# Reshaping a minibinder for a SoFic-like protein

The starting design is a 65-residue minibinder that lays two helices against a largely helical surface of its target, the adenylyltransferase SoFic-like C-terminal domain-containing protein from Flavihumibacter sp. CACIAM 22H1. All structures and binding outcomes here are computed predictions, not experimental observations.

Starting binder: GKEEVEEFKRRVRAAADEFVASVEERVANEDSPHRRRFAIKLAKSFGKILAETAIELVDRPAEEQ

Target: MVNNGLLEIPILYLSKYIIENKRAYYEGLRKVTEENKWTDWIMYMLDGIETTALYTQQKIDSIIILMSETEKFLKEKAGDIYSKELLEIIFRQPYSKRKFLEDEGLVKKKTAGTYLAKLEEIGLLNSITVGKEKLYINRRLFDILKK

The binder's first helix sets Phe8 against target Ile42, Met45 and Leu46, and Phe19 against target Ala53, Thr56 and Gln57. Its second helix runs nonpolar side chains along the surface, with Leu42 and Phe46 both reaching target Leu6 and Ile60. Binder Arg26 and Arg35 form salt bridges with target Asp61 and Glu71, respectively. Every replacement below is in the binder.

## Trial 1

What do Leu42Pro and Glu64Asp do to the starting design?

They cause a large predicted loss, and the variant cannot be placed reliably on the target. Binder Leu42 lies against target Leu6 and Ile60, whereas binder Glu64 has no steady partner. Proline lacks the backbone hydrogen that a helix needs for its hydrogen bonds, making it the likelier cause.

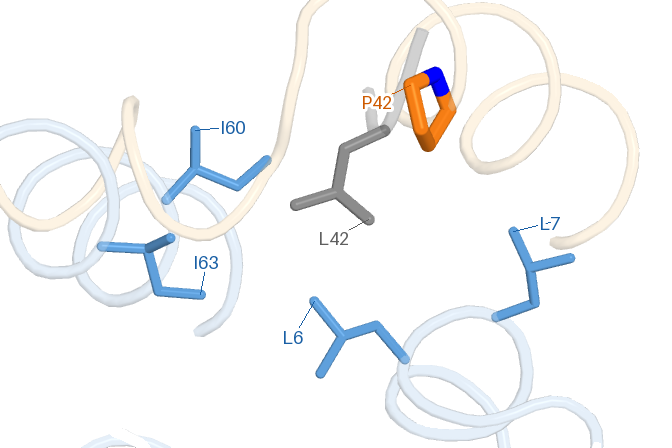
Leu42Pro is laid onto the earlier design's pose near target Leu6 and Ile60, with the old side chain gray, the new one orange and target residues blue. Throughout, dashed lines are the polar contacts of just the one model drawn; the text goes by what most predictions agree on, which may be fewer bonds.

## Trial 2

How does the starting design respond to Ser45Glu and Phe46Met in its second helix?

The modelled interface improves greatly, and both replacements are kept. Methionine retains the ring's contacts with target Leu6, Ile9, Pro10, Thr56 and Ile60, while glutamate, like serine, only grazes target Leu7. Binder Phe8 and Val12 now reach target Ile49, and binder His34 hydrogen-bonds to the backbone of target Lys84. Flexible methionine may let the helices settle more closely, though its effect is not isolated.

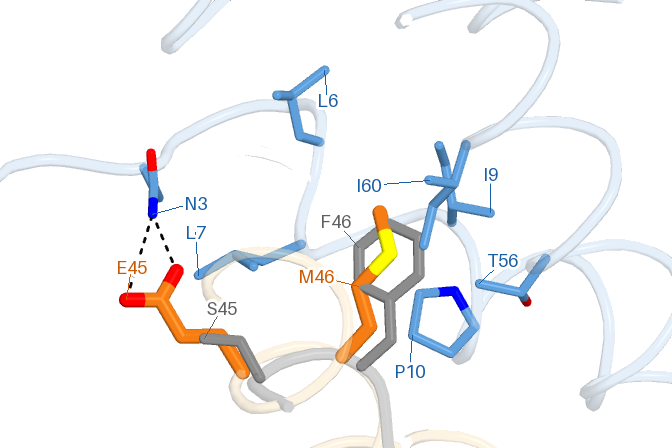
Phe46Met and Ser45Glu are shown with target Leu6, Leu7, Ile9, Pro10, Thr56 and Ile60.

## Trial 3

Where does a variant with Leu42Ile and Leu57Gly rank?

It ranks far lower than the best design so far. Isoleucine keeps target Leu6 but loses Ile60, and glycine gives up packing on target Met45, merely brushing Trp41. Both residues also favor helices less than leucine does, so lost packing and a looser second helix may contribute.

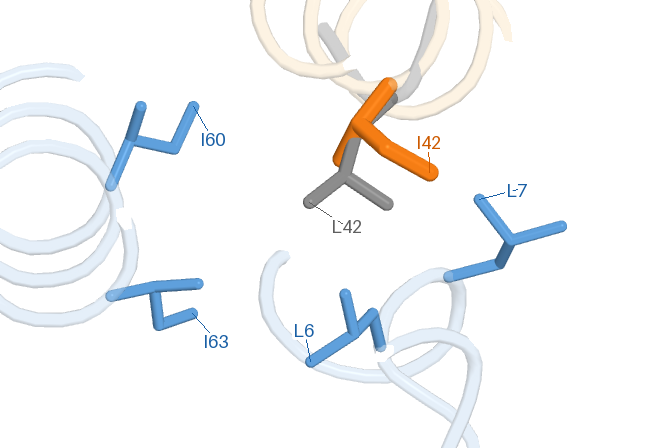
Leu42Ile appears beside target Leu6, Leu7, Ile60 and Ile63.

## Trial 4

What follows from Thr53Ser, Ala54Arg and Leu57Met, clustered on the second helix?

The result is a much poorer predicted binder with no dependable pose. Beforehand, binder Thr53 skims target Ile11 and Leu14, and binder Ala54 rests on target Ile49. A long, charged arginine plausibly cannot fit that small nonpolar site, although the other replacements may share the blame.

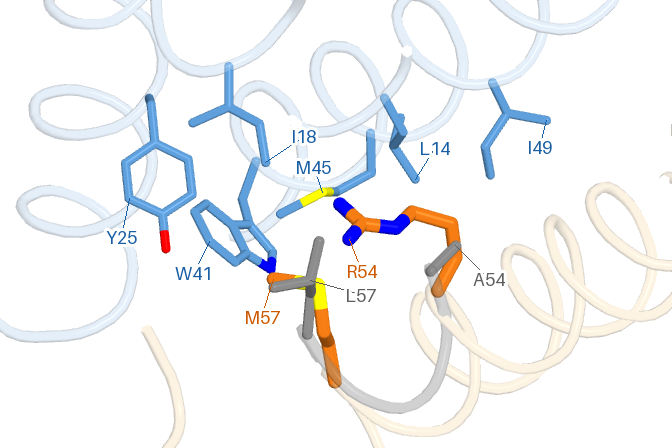
Ala54Arg and Leu57Met are drawn among target Leu14, Trp41, Met45 and Ile49.

## Trial 5

How do two acidic replacements, Ala15Glu and Phe38Asp, fare?

They are predicted to impair binding severely, leaving the binder's placement uncertain. Binder Ala15 hardly meets target Ile49, but binder Phe38 covers target Met67, Glu88 and Phe91. Aspartate removes that broad ring and would bring negative charge near the target's glutamate, a likely penalty.

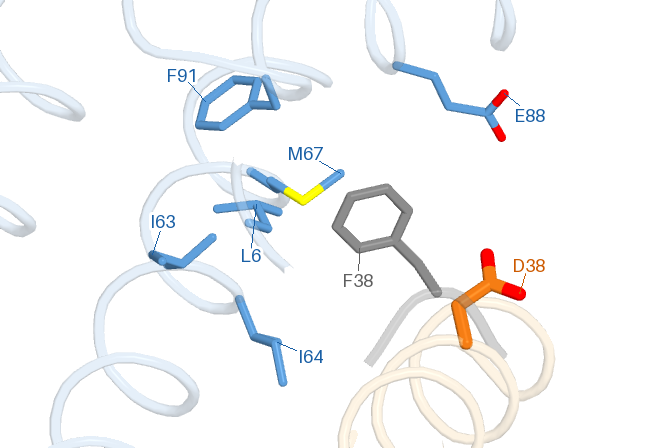
Phe38Asp is shown with target Met67, Glu88 and Phe91.

## Trial 6

What happens with Pro61Val and Gln65Trp near the binder's C terminus?

This pair brings a predicted gain and is carried forward. Neither old residue has a steady contact in the design from trial 2. Valine now nestles against target Leu29, Trp38 and Trp41, and the terminal tryptophan meets target Thr33. Valine suits this nonpolar patch and may steady the helix end, but either replacement could be responsible.

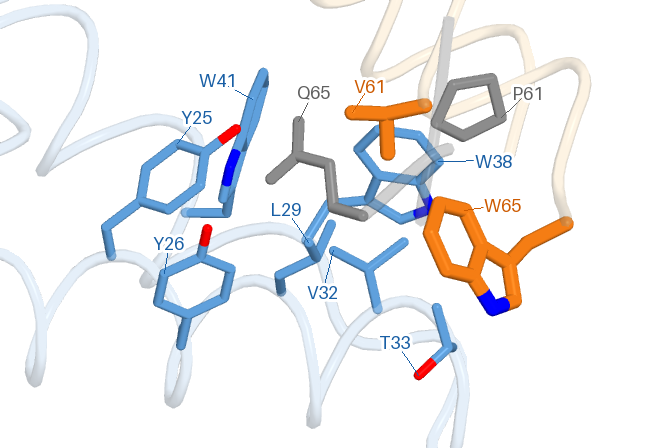
Pro61Val and Gln65Trp appear with target Leu29, Thr33, Trp38 and Trp41.

## Trial 7

What is the effect of Leu42Tyr, Met46Tyr and Ile49Leu along the second helix?

The modelled interface deteriorates sharply. Both tyrosines lose target Leu6, and binder Tyr46 also loses target Ile9 and Ile60, despite a new hydrogen bond to target Thr52. Binder Leu49 keeps target Ile11 but leaves Leu7 and Pro10. The rigid, polar-tipped rings probably fit this surface less closely than the chains they replace.

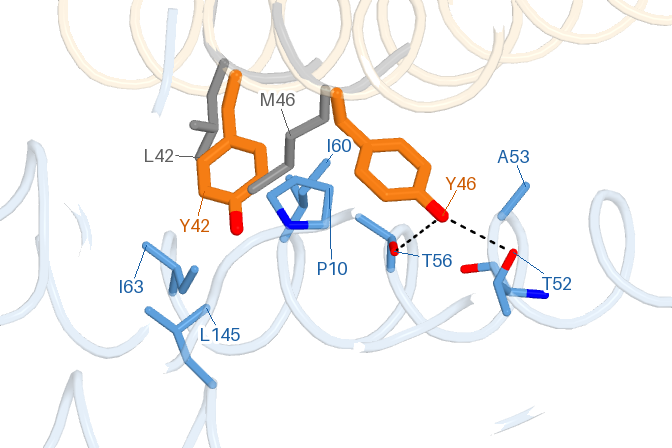
Met46Tyr and Leu42Tyr are shown near target Pro10, Thr52, Thr56 and Ile60.

## Trial 8

How does Leu42Lys with Ala62Leu compare with the best design so far?

It ranks lower. The new leucine firms up a faint contact with target Trp38, but lysine holds target Leu6 without reaching Ile60, and binder Met46 loses target Ile9. Placing a charge among nonpolar side chains may cost more than the added packing returns.

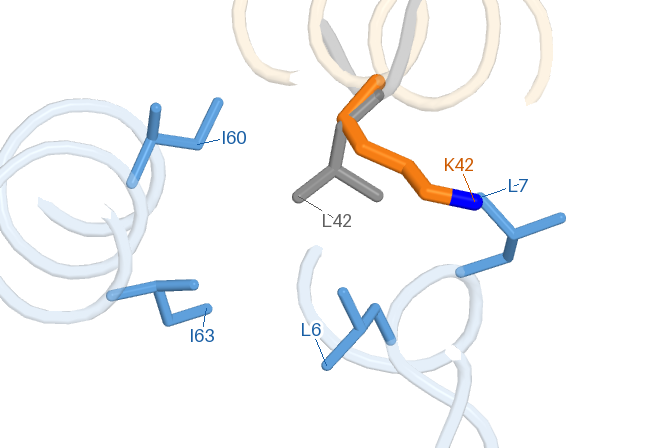
Leu42Lys is drawn with target Leu6, Leu7, Ile60 and Ile63.

## Trial 9

What comes of removing one ring and adding another, through Phe19Leu and Leu57Phe?

The variant is a poorer predicted binder. Its Phe57 turns glancing contacts with target Tyr25, Trp41 and Met45 into fuller packing. However, the smaller Leu19 loses target Ala53, and binder Ser22 loses its hydrogen bond to target Gln57. These first-helix losses may outweigh the gains, which include a salt bridge from binder Arg11 to target Glu50.

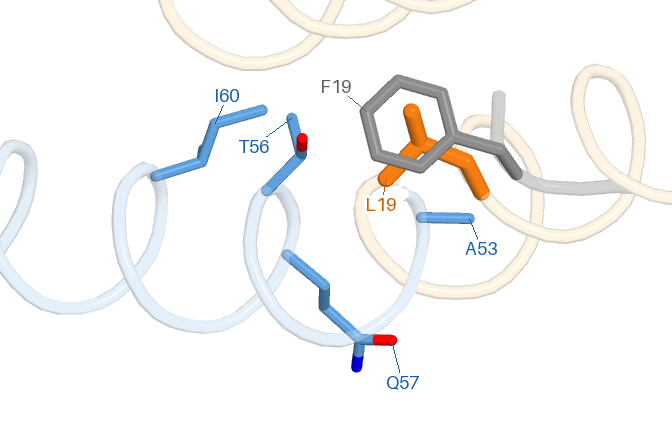
Phe19Leu appears beside target Ala53, Thr56, Gln57 and Ile60.

## Trial 10

Phe8Leu and Met46Ile both preserve nonpolar character, so what do they change?

They produce a large predicted loss, with no trustworthy pose. Binder Phe8 spans target Ile42, Met45, Leu46 and Ile49, a patch that leucine may be too small to cover. Isoleucine, branched near the backbone, may not match methionine's reach between target Leu6 and Thr56. Being nonpolar appears insufficient for at least one site.

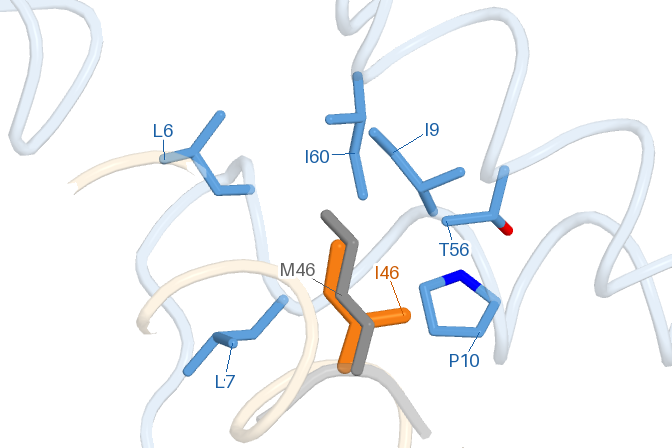
Met46Ile is shown among target Leu6, Ile9, Pro10, Thr56 and Ile60.

## Trial 11

How does the second helix take Ala43Ile and Leu57Lys?

The design ranks far lower. Isoleucine presses on target Ile60, which alanine only grazes, while binder Val23 loses that same partner, suggesting displacement. Lysine lies along target Ile18 and Met45, where leucine makes light contact. It adds packing, but its charge probably suits these nonpolar neighbors poorly.

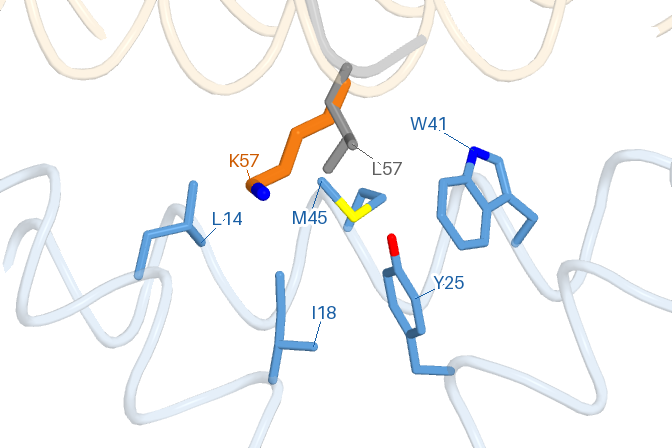
Leu57Lys is drawn near target Ile18, Tyr25, Trp41 and Met45.

## Trial 12

What do Met46Leu, Val58Pro and Trp65Gln do together?

They are predicted to impair binding. Binder Leu46 picks up target Leu7 but loses Leu6 and Ile9. Proline adds target Trp38 to the contact with Trp41, and glutamine still meets target Thr33. Binder Leu50 also slips from target Leu14 and Thr52, so leucine's shape or proline's backbone constraint may shift the second helix.

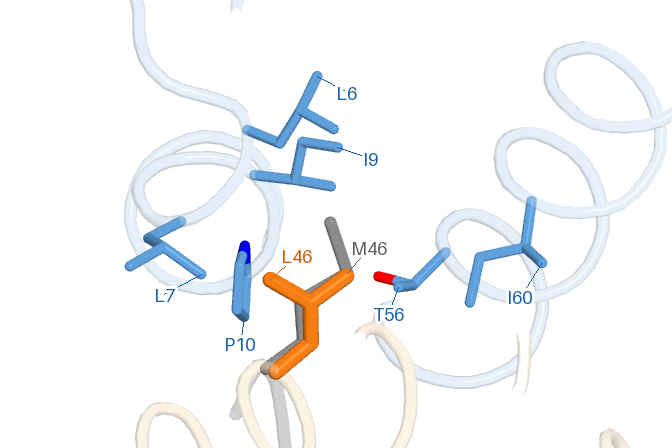
Met46Leu appears with target Leu6, Leu7, Ile9, Pro10, Thr56 and Ile60.

## Trial 13

What if Glu4Ile accompanies Leu42Lys and Ala62Leu?

The predicted loss is large. Lysine again misses target Ile60, leucine again meets target Trp38, and the new isoleucine touches target Ile42 as well as Trp38. Only Glu4Ile separates this variant from the milder loss of trial 8, so it appears harmful in this setting. The contacts do not explain why.

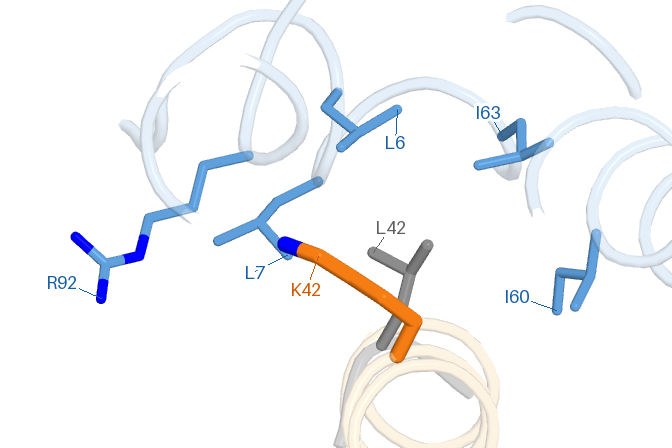
Leu42Lys is shown with target Leu6, Ile60, Ile63 and Arg92.

## Trial 14

How do Gly1Tyr and Phe8Glu, near the binder's N terminus, affect the design?

They make it a far poorer predicted binder that finds no reliable position. Binder Gly1 only brushes target Asn36 and Trp38. The stronger suspect is glutamate, which would put a charge where the ring covers target Ile42, Met45, Leu46 and Ile49.

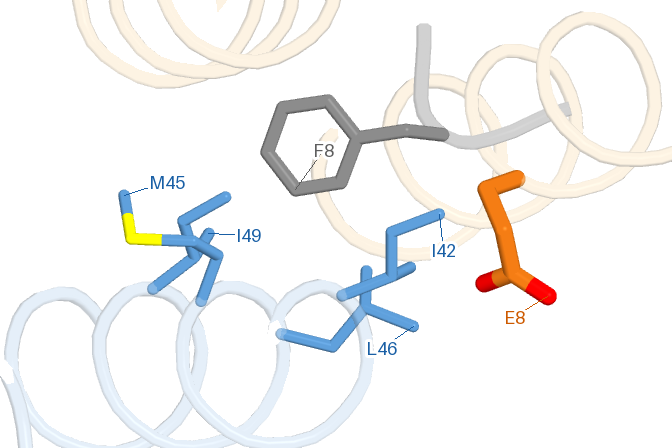
Phe8Glu is drawn against target Ile42, Met45, Leu46 and Ile49.

## Trial 15

What results from Ala15Arg, His34Gln and Trp65Gln?

The modelled interface improves, and all three are kept. Where alanine scarcely reaches target Ile49, arginine forms a salt bridge with target Glu50. Binder Gln34 preserves histidine's packing on target Lys84 and Glu88 and its hydrogen bond to that lysine's backbone. Binder Gln65 meets target Val32 instead of Thr33, and binder Arg37 no longer sits close to the like-charged target Lys84. Better charge pairing is a plausible explanation, though no replacement is tested alone.

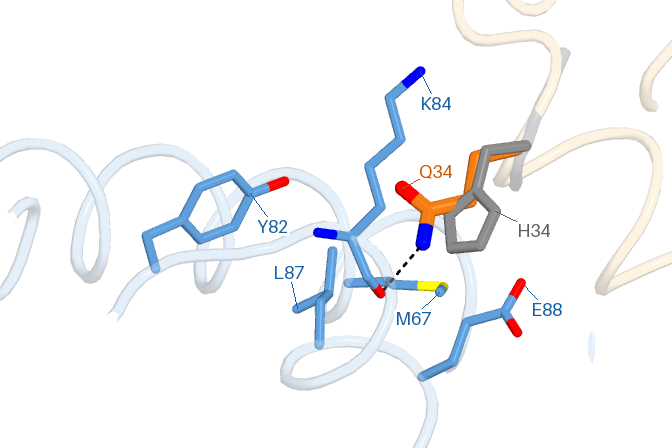
His34Gln appears beside target Tyr82, Lys84, Leu87 and Glu88.

## Trial 16

Where do Arg11Trp, Gln34Asn and Met46Leu leave the design?

It ranks far lower, without a credible pose. Bulky tryptophan may crowd target Leu46, where arginine rests, and the shorter asparagine may miss the backbone of target Lys84. Leucine may also disturb methionine's packing, as trial 12 suggests. These possibilities cannot be separated here.

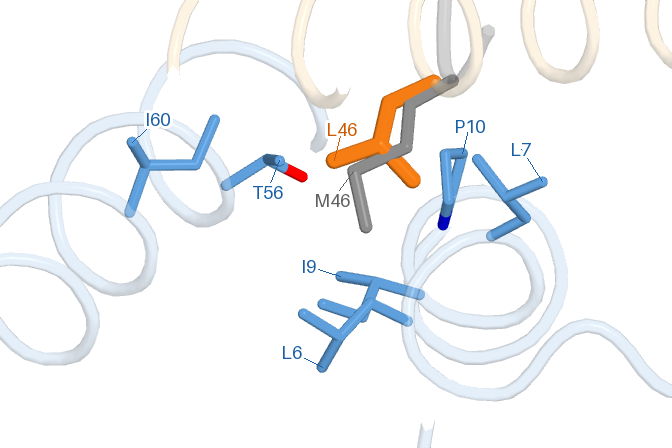
Met46Leu is shown near target Leu6, Ile9, Pro10, Thr56 and Ile60.

## The final design and what the target wants

The best design overall comes from trial 15. It carries Ala15Arg, His34Gln, Ser45Glu, Phe46Met and Pro61Val, with position 65 back to glutamine. It ranks far higher than the start, and its interface is predicted with confidence.

Final binder: GKEEVEEFKRRVRARADEFVASVEERVANEDSPQRRRFAIKLAKEMGKILAETAIELVDRVAEEQ

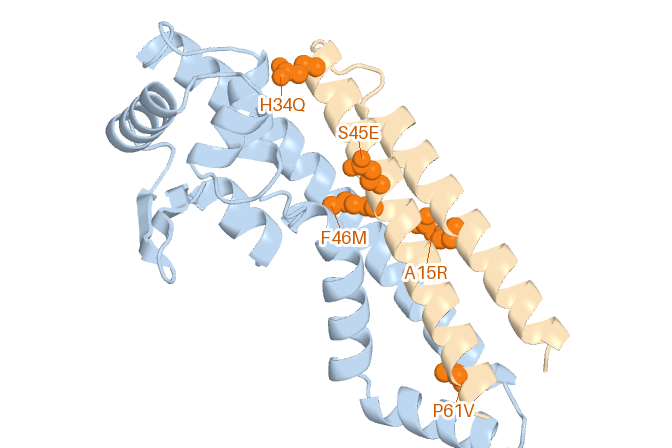
The whole final complex shows the target in pale blue and the binder in pale orange, with side chains that differ from the start as orange spheres.

The predictions favor a closely fitted nonpolar core. On the binder, that means phenylalanines at 8, 19 and 38, leucine at 42 spanning target Leu6 and Ile60, and flexible methionine at 46. Further along, they favor small alanine at 54, leucine at 57, and valine at 61 against target Trp38 and Trp41.

Around this core, they favor complementary polar groups: binder arginines at 15, 26 and 35 facing target Glu50, Asp61 and Glu71, and a side chain at 34 that can hydrogen-bond to the backbone of target Lys84.

Because the replacements come in groups, these preferences remain inferences. The predictions argue against new proline or glycine within the second helix, charges at nonpolar sites such as binder positions 8, 38, 42, 54 and 57, and trading the fit of the core for extra contacts at its edge.